The target was a bacterial cyclic pyranopterin monophosphate synthase, an enzyme of molybdenum cofactor biosynthesis. The site lay across several β-strands, where hydrophobic and charged side chains mingle, and took in nearby loops and part of the C-terminal tail.

Target sequence: MSADFTHLDNREHPRMVDVSHKAITERKAVAQAVIRLGQELFELLKEEGSTSKGPVFQTAIIAGIQGAKKASEIIPMCHPLPLSGVEIETELADGLAVLTATVRTTGKTGVEMEALTAASVAALTLYDMCKSVTKGMVIESVHLIHKSGGKSGDYNSASFHQKTNSPGHEDSPPQISNSQNTTPLA

The binder was a nanobody, numbered here sequentially along its chain, and it began without a reliable pose on the target.

Starting nanobody: QVKLQQSGGGLVQPGGSLRLSCAASESVRGILSKGWYRQAPGNQRELVATIYVGGSTDYADSVKGRFTISRDNAKNTVYLQMNNLEPGDTAVYYCNLLVRSPAGRPESYWGQGTQVTVSS

Predicted structure:
């Protein structure tokens, strides 16, 4: 019944699934967090002249990098992984801060949780650094953009969230799934 | 509803160049990224290049240094300059807009696809 839930055993008990049989490969994941700043804060941050170099964003970047490294301590069933690289870019546009985390490893499991955790921790840190200006910030979304390098196939958010002019697949419904998903996708 | 119209593509010899264009029918708010994807027969669609809302870019390892994504916001258009093409670049290329819905969920818009064939 729960064969679709990797971290549950046949008796539906939680487990960190055994990956000892999987090949070591290069793996990458990209995740994005979007924060609505409100007009006052957006203008204040824009006046710094660079969206990626102010102390607020530098602090968020460092925190997000630490978040990636700590993902298995926060997300109970994540395997500990040696990370080969973590980069976080920050961008301001349209009243938003957009935080993009890229994580790479050479290992037996993907790094999508590391990327998601990095983006999330960076967003929370941005909130914390800016809360004296406003508490009205909203972390609107944190989502996986894509992942690659595993034998289960790639995931791309663009392909998952299909809309008008879907190439080669008419009217595919949207679904929330990984790139290994062979069930119907949205 | 926004529609994406692609142009460019075609047949080219190894080492050649092509430029793909993708124009949106109207200005779109809430863009998270614009991108190019490709799909060869029997394969899943794969990311080729992305330009994020603030202008930063990301490329598949297989195309780094050869392909360049760019945009012209005044024309609602995104481009892919493809240089030093190889037979492995043969695929249907799709442009994509990833857009934040009012509910905050990402939504994709896709172009119709453009065949690129690098002769063997």
């Amino acid at each position: 019944m729960s064969a679709d839930f990797t971290h549950l055993d046949n008796r539906e008990h939680p487990r960190m699934v055994d990956v000892s049989h999987k090949a070591i490969t290069e793996r990458k994941a990209v995740a994005q967090a979007v924060i609505r700043l409100g007009q006052e804060l957006f203008e204040l941050l824009k006046e710094e002249g660079s969206t990626s170099k102010g102390p607020v964003f530098q602090t968020a970047i460092i925190a997000g990098i630490q978040g990636a490294k700590k993902a298995s301590e926060i997300i109970p069933m994540c395997h500990p992984l040696p990370l080969s690289g973590v980069e976080i870019e920050t961008e301001l546009a349209d009243g938003l801060a957009v935080l993009t985390a890229t994580v790479r490893t050479t290992g037996k499991t993907g790094v999508e949780m590391e990327a998601l955790t990095a983006a999330s921790v960076a967003a929370l840190t941005l909130y914390d650094m800016c809360k004296s200006v406003t508490k009205g910030m909203v972390i609107e979304s944190v989502h996986l953009i894509h992942k690659s390098g595993g034998k289960s196939g790639d995931y791309n958010s663009a392909s998952f969230h299909q809309k008008t002019n879907s190439p080669g697949h008419e009217d595919s419904p949207p679904q929330i799934s990984n790139s290994q998903n062979t069930t119907p996708l949205a | 509803q926004v529609k994406l119209q692609q142009s460019g593509g075609g047949l080219v010899q190894p080492g050649g160049s092509l430029r793909l264009s993708c124009a949106a029918s109207e200005s779109v708010r809430g863009i998270l990224s614009k991108g190019w994807y490709r799909q060869a027969p029997g394969n899943q669609r794969e990311l080729v290049a992305t330009i994020y809302v603030g202008g930063s870019t990301d490329y598949a390892d297989s195309v780094k240094g050869r392909f360049t994504i760019s945009r012209d916001n005044a024309k609602n258009t995104v481009y892919l300059q493809m240089n030093n093409l190889e037979p492995g670049d043969t695929a249907v290329y799709y442009c994509n807009l990833l857009v934040r819905s009012p509910a905050g969920r990402p939504e994709s818009y896709w172009g119709q696809g453009t065949q690129v064939t690098v002769s063997s």

All structures and binding outcomes described here came from prediction, and none was measured. Each design was built on, and compared with, the best one so far, called the template.

V53K, in CDR2, was predicted to be deleterious. It replaced a small hydrophobic side chain with a long, positively charged one, but neither version docked convincingly, so no contact could explain the decline. Val53 stayed.

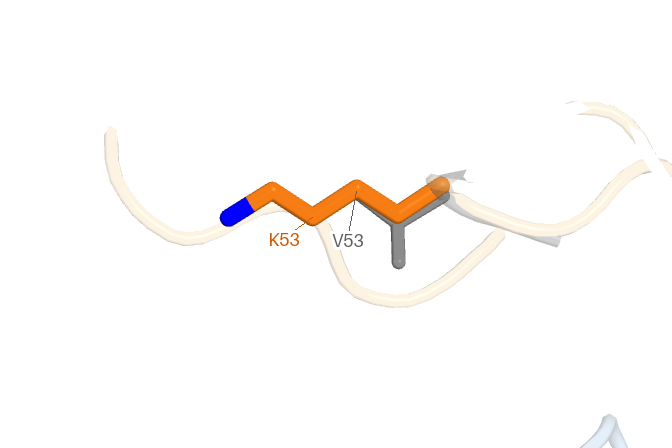
V53K, with the old binder laid onto the new pose and no target residue near enough to draw; close-ups show old side chains in gray, new ones in orange and target residues in blue. Throughout, dashed lines are the polar contacts of just the one model drawn; only those that persist from model to model count as bonds in the text.

The CDR3 change L98V was predicted to be damaging. Valine is shorter than leucine and branches closer to the backbone. With the binder's placement still uncertain, it was unclear whether that mattered at the interface or within the nanobody, and Leu98 was kept.

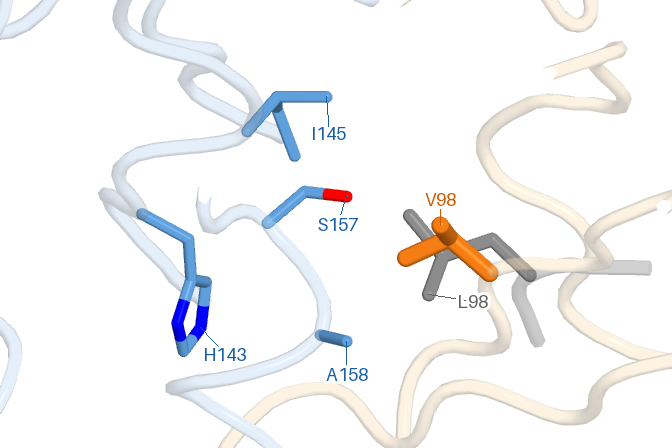
L98V, shown with target His143, Ile145, Ser157 and Ala158.

For S108W, also in CDR3, the prediction was deleterious. A small hydroxyl side chain became a large aromatic one, again without a dependable pose in which to judge the fit. The starting sequence remained the template.

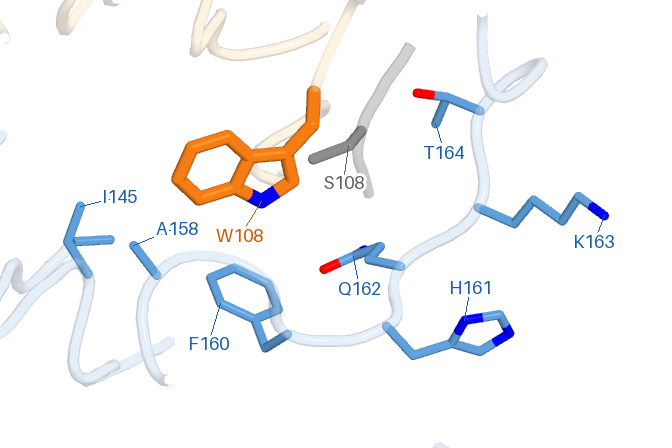
S108W, shown with target Ile145, Ala158 and Phe160 through Thr164.

Y59N, in CDR2, was predicted to be advantageous and became the template. The nanobody now settled into a credible pose, although Asn59 made no consistent contact with the target. Any benefit was presumably indirect, and the contacts did not reveal its source.

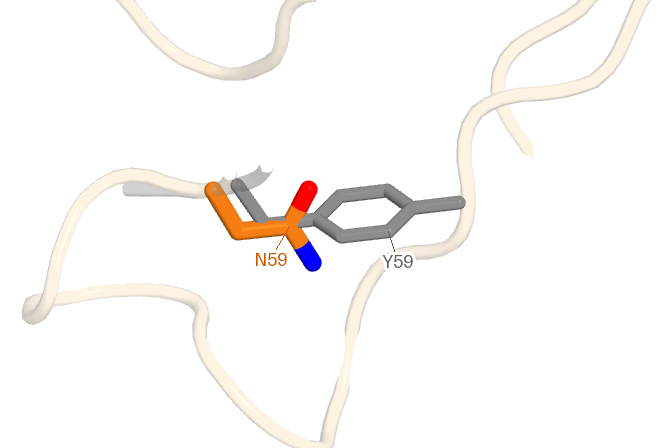
Y59N, with no target residue close enough to be drawn.

Together, Y52S and N59T in CDR2 and S108F in CDR3 were predicted to be severely damaging. In the template, the binder's Tyr52 lay against target Val30, Thr100 and Ile145, while its Ser108 hydrogen-bonded to the backbone of target Ala158 and touched Gln162. The variant had no trustworthy pose. Serine could hardly cover the same patch as tyrosine, and phenylalanine has no hydroxyl for that bond, but the blame could not be divided among the three changes.

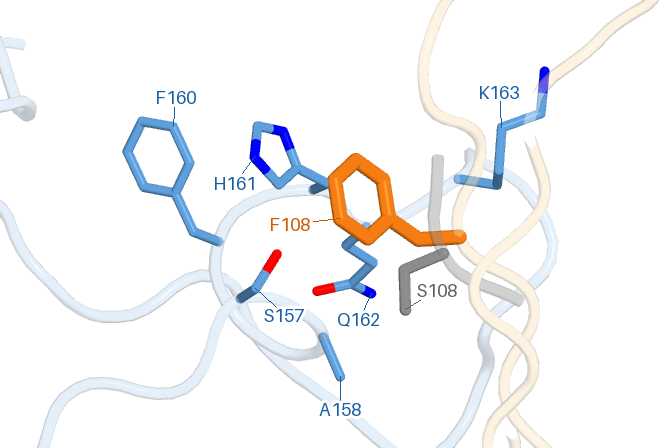
S108F, laid onto the earlier design's pose, with target Ser157, Ala158 and Phe160 through Lys163.

The next design combined N59Y with the CDR3 changes R100Q and S108N, and was predicted to be strongly beneficial. The binder's Arg100 had rested on target Leu96 and formed a salt bridge with Glu140. Gln100 kept Leu96, added Val34 and hydrogen-bonded to Ser141. Asn108 packed against target Ala158 without serine's backbone bond or its contact with Gln162, and the restored Tyr59 stayed off the interface.

The pose shifted too, bringing the binder's Leu32 onto target Val34 and Val98. Packing was lost between binder Tyr52 and target Ile145, binder Leu98 and target Ser157, and binder Pro106 and target His161. Since position 59 had merely reverted, the advance over the starting sequence came from R100Q, S108N or both, perhaps through better seating on the hydrophobic strand residues. All three changes were carried forward.

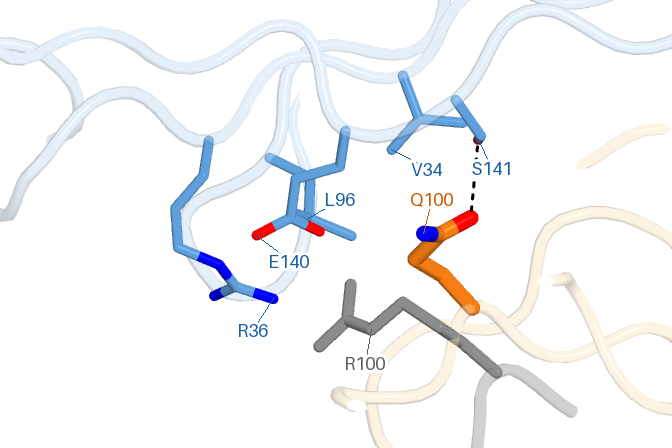
R100Q, shown with target Val34, Arg36, Leu96, Glu140 and Ser141.

G104E, in CDR3, was predicted to be neutral. Neither glycine nor glutamate engaged the target steadily, which probably left room for the added charge. The pose moved and the binder's Pro102 met target Arg36, but with no net gain the template stood.

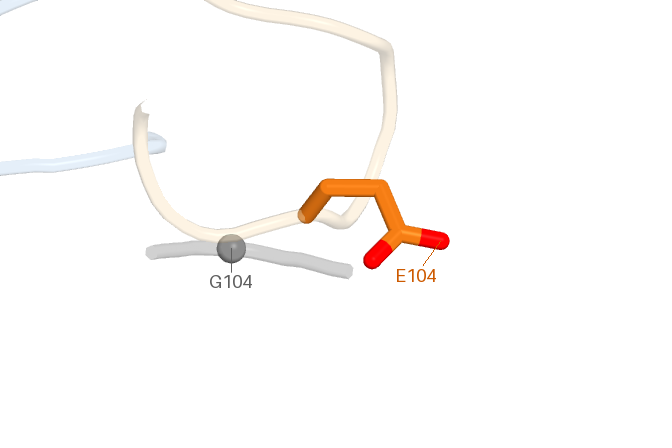
G104E, with no target residue within drawing range.

Three CDR3 changes, Q100N, G104N and N108F, were jointly predicted to be highly deleterious. No reliable pose survived. Asparagine is one methylene shorter than glutamine and may have been unable to span target Val34, Leu96 and Ser141, while phenylalanine put a bulky ring where Asn108 had met target Ala158. The binder's Gly104 had no lasting contact to lose. None of the changes was isolated, and none was kept.

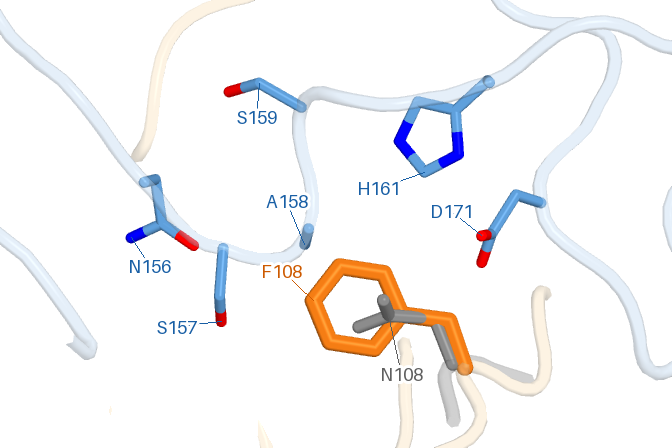
N108F, laid onto the earlier design's pose, with target Asn156 through Ser159, His161 and Asp171.

G54N in CDR2, with N108E and Y109T in CDR3, was predicted to be very damaging. The binder's Gly54 had only grazed target Glu89 and Glu91, Asn108 had rested on target Ala158, and Tyr109 had no stable partner. The variant could not be placed with confidence. A new negative charge near the tail's acidic residues may have been unwelcome, but altered loop shapes could equally have been responsible.

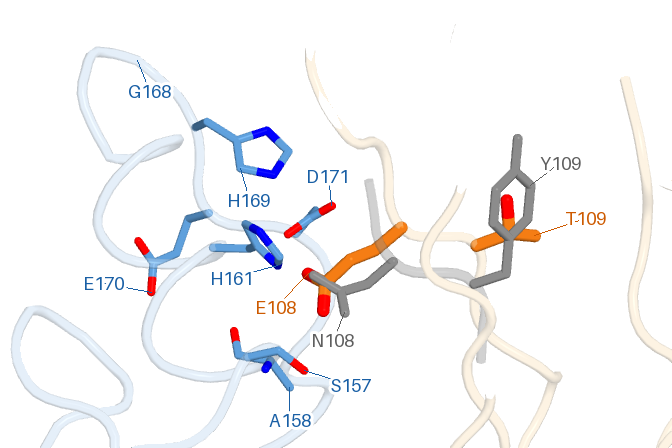
N108E and Y109T, shown with target Ser157, Ala158, His161 and Gly168 through Asp171.

L98V, tried again on the current template, was predicted to be deleterious. The binder's Leu98 had brushed target Gln32, His143, Ile145 and Ser157, whereas valine held no steady contact and the pose shifted. Leucine's extra reach may have mattered even for such light contacts, though a role in supporting CDR3 would also fit both results.

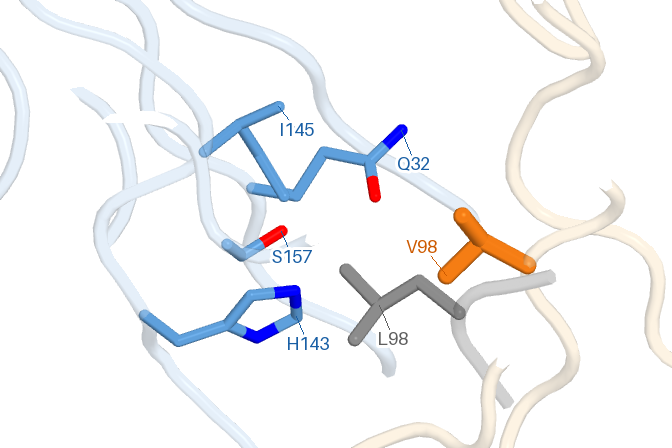
L98V, shown with target Gln32, His143, Ile145 and Ser157.

The combination of Y52K and G55P in CDR2 with N108G was predicted to be severely deleterious. The template had binder Tyr52 on target Val30 and Thr100, the Gly55 backbone hydrogen-bonded to target Glu89, and Asn108 on target Ala158. The variant lacked a credible pose. Lysine offers no flat ring, proline restricts the backbone and has no amide hydrogen to donate, and glycine has no side chain to pack, so any of the three could have contributed.

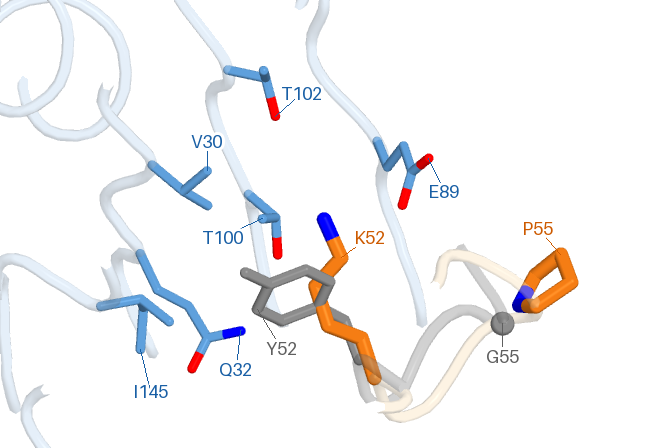
Y52K and G55P, shown with target Val30, Gln32, Glu89, Thr100, Thr102 and Ile145.

On its own, S101N in CDR3 was predicted to be beneficial. Serine had made no regular contact, and asparagine only just reached target Arg36 as the pose adjusted. So faint a touch hardly explained the gain, which may have come from how the loop sat. Asn101 joined the template.

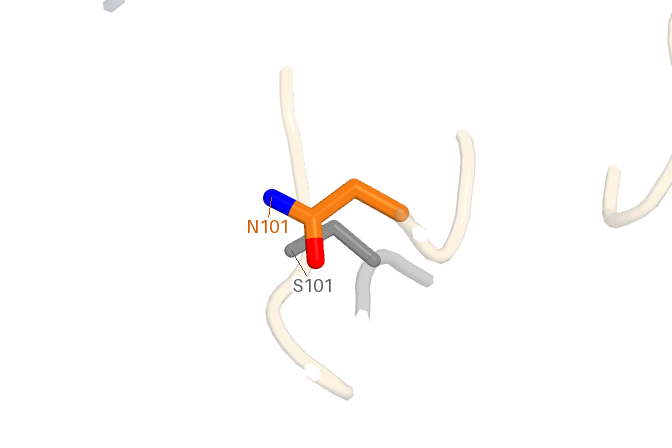
S101N, with no target residue near enough to appear.

R29E, a charge reversal in CDR1, was predicted to be tolerated. The binder's Arg29 had packed against target Asp94 and formed a salt bridge with it. Glutamate kept the packing in a shifted pose, despite bringing two negative charges close together. The salt bridge therefore seemed to contribute little, perhaps because it was exposed to solvent. The template retained Arg29.

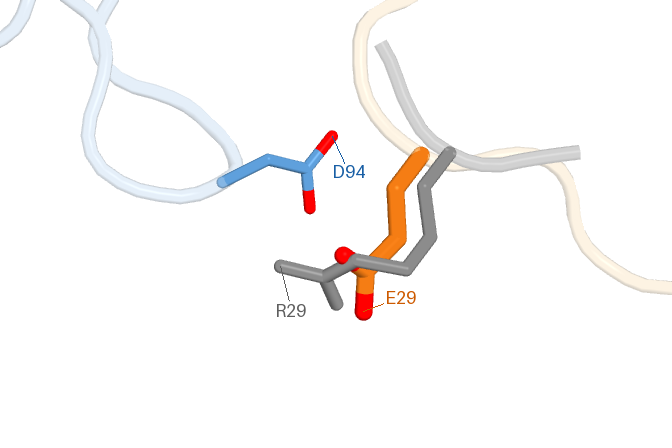
R29E, shown with target Asp94.

Nearby in CDR1, I31R was predicted to be strongly damaging. The binder's Ile31 had made only glancing contact with target Asp94, and arginine formed a salt bridge there. However, the pose moved, binder Arg29 lost its own bridge to Asp94, and framework Leu47 came away from target His146. Given the tolerance of R29E, the likelier cost was the repositioning of the binder or the loss of isoleucine's support for the loop. Ile31 stayed.

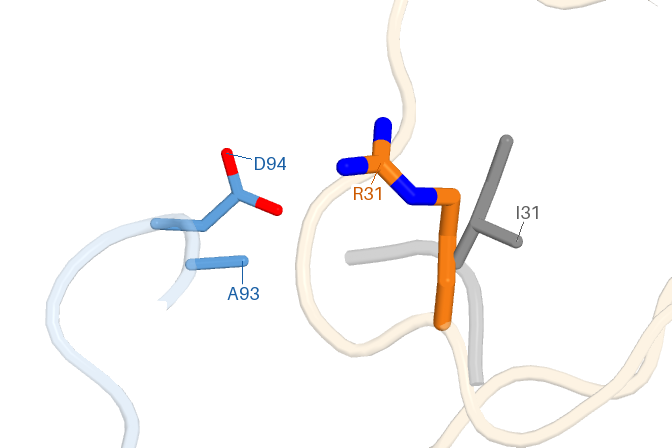
I31R, shown with target Ala93 and Asp94.

A design carrying G30N in CDR1 with Q100F and G104S in CDR3 was predicted to be markedly deleterious. Asn30 preserved the backbone hydrogen bond to target Asp94. Phe100 packed on target Val34, Leu96 and Glu140, but could not make the hydrogen bonds that Gln100 had by then formed with Glu140 and Ser141. Ser104 lost glycine's fleeting contact with that same pair.

In the shifted pose, binder Pro106 left target Ser141, and binder Lys64 approached the like-charged target Arg104. Hydrophobic packing alone may have been insufficient at position 100, although the two glycine replacements could also have done harm. The template was unchanged.

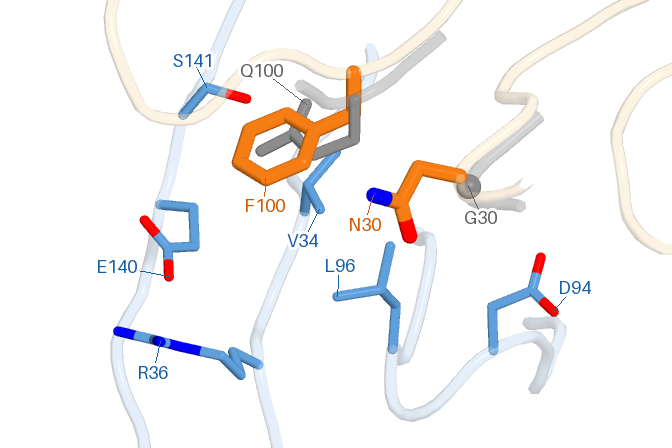
Q100F and G30N, shown with target Val34, Arg36, Asp94, Leu96, Glu140 and Ser141.

In CDR2, S56R was predicted to be neutral. The binder's Ser56 had hydrogen-bonded to target Glu89 through both backbone and side chain. With the pose adjusted, arginine packed against Glu89 and hydrogen-bonded to target Thr102 instead. The exchange appeared roughly even, and Ser56 was retained.

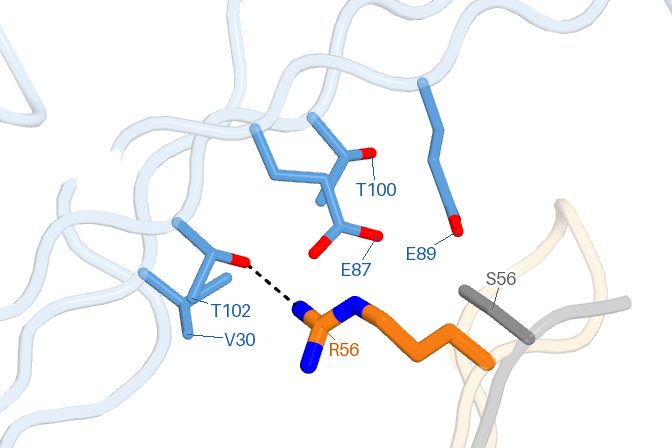
S56R, shown with target Val30, Glu87, Glu89, Thr100 and Thr102.

Y52G, also in CDR2, was predicted to be damaging. The binder's Tyr52 had covered target Val30, Thr100 and Ile145, and glycine kept none of those contacts. The pose slipped, and binder Ser56 lost its backbone bond to target Glu89. This single change suggested that the ring both covered a largely hydrophobic patch and held CDR2 in place, consistent with the combinations that put serine or lysine there.

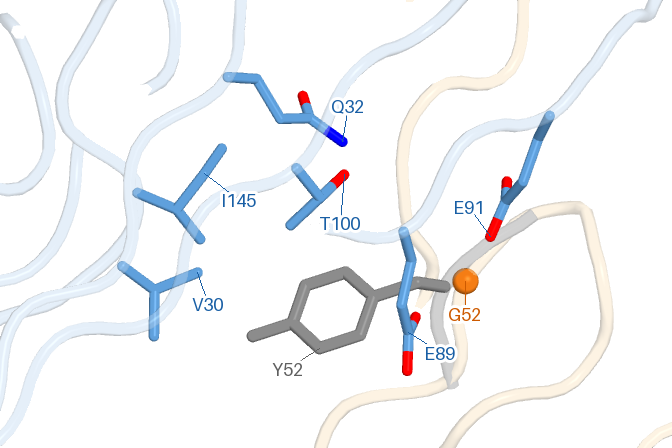
Y52G, shown with target Val30, Gln32, Glu89, Glu91, Thr100 and Ile145.

The best design overall was the template carrying R100Q, S101N and S108N. It was predicted to be highly advantageous relative to the start, although its modelled interface was only moderately confident.

Final nanobody: QVKLQQSGGGLVQPGGSLRLSCAASESVRGILSKGWYRQAPGNQRELVATIYVGGSTDYADSVKGRFTISRDNAKNTVYLQMNNLEPGDTAVYYCNLLVQNPAGRPENYWGQGTQVTVSS

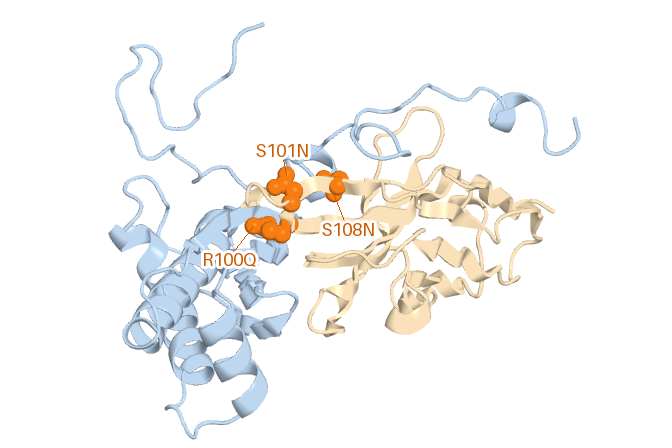
The whole final complex, with the target in pale blue, the binder in pale orange and side chains that differ from the start as orange spheres.

The predictions favored a binder that covered the hydrophobic strand residues and hydrogen-bonded around them. Binder Tyr52 supplied an aromatic ring for target Val30, Thr100 and Ile145, while the aliphatic Leu32 and Val53 met target Val34 and Val98, and Glu91 and Val98, respectively. Leucine was preferred to valine at binder position 98. At position 100, glutamine seemed well suited to packing on target Val34 and Leu96 while bonding to Glu140 and Ser141. Small polar asparagines were favored at 101 and, beside target Ala158, at 108, though the changes at 100 and 108 were never separated.

Around this core, binder Gly30 and Ser56 hydrogen-bonded to target Asp94 and Glu89, and framework Tyr37 and Trp110 rested on the tail at Ala158. Binder Arg45 and Asp58 paired with target Asp171 and Lys28, but were not tested. Single changes at binder positions 29, 56 and 104 were tolerated without gain. The predictions argued against removing the ring at 52, shortening Leu98, placing a large aromatic at 108, or putting arginine at 31 or lysine at 53. A salt bridge gained or lost was, by itself, a poor guide to how a design fared.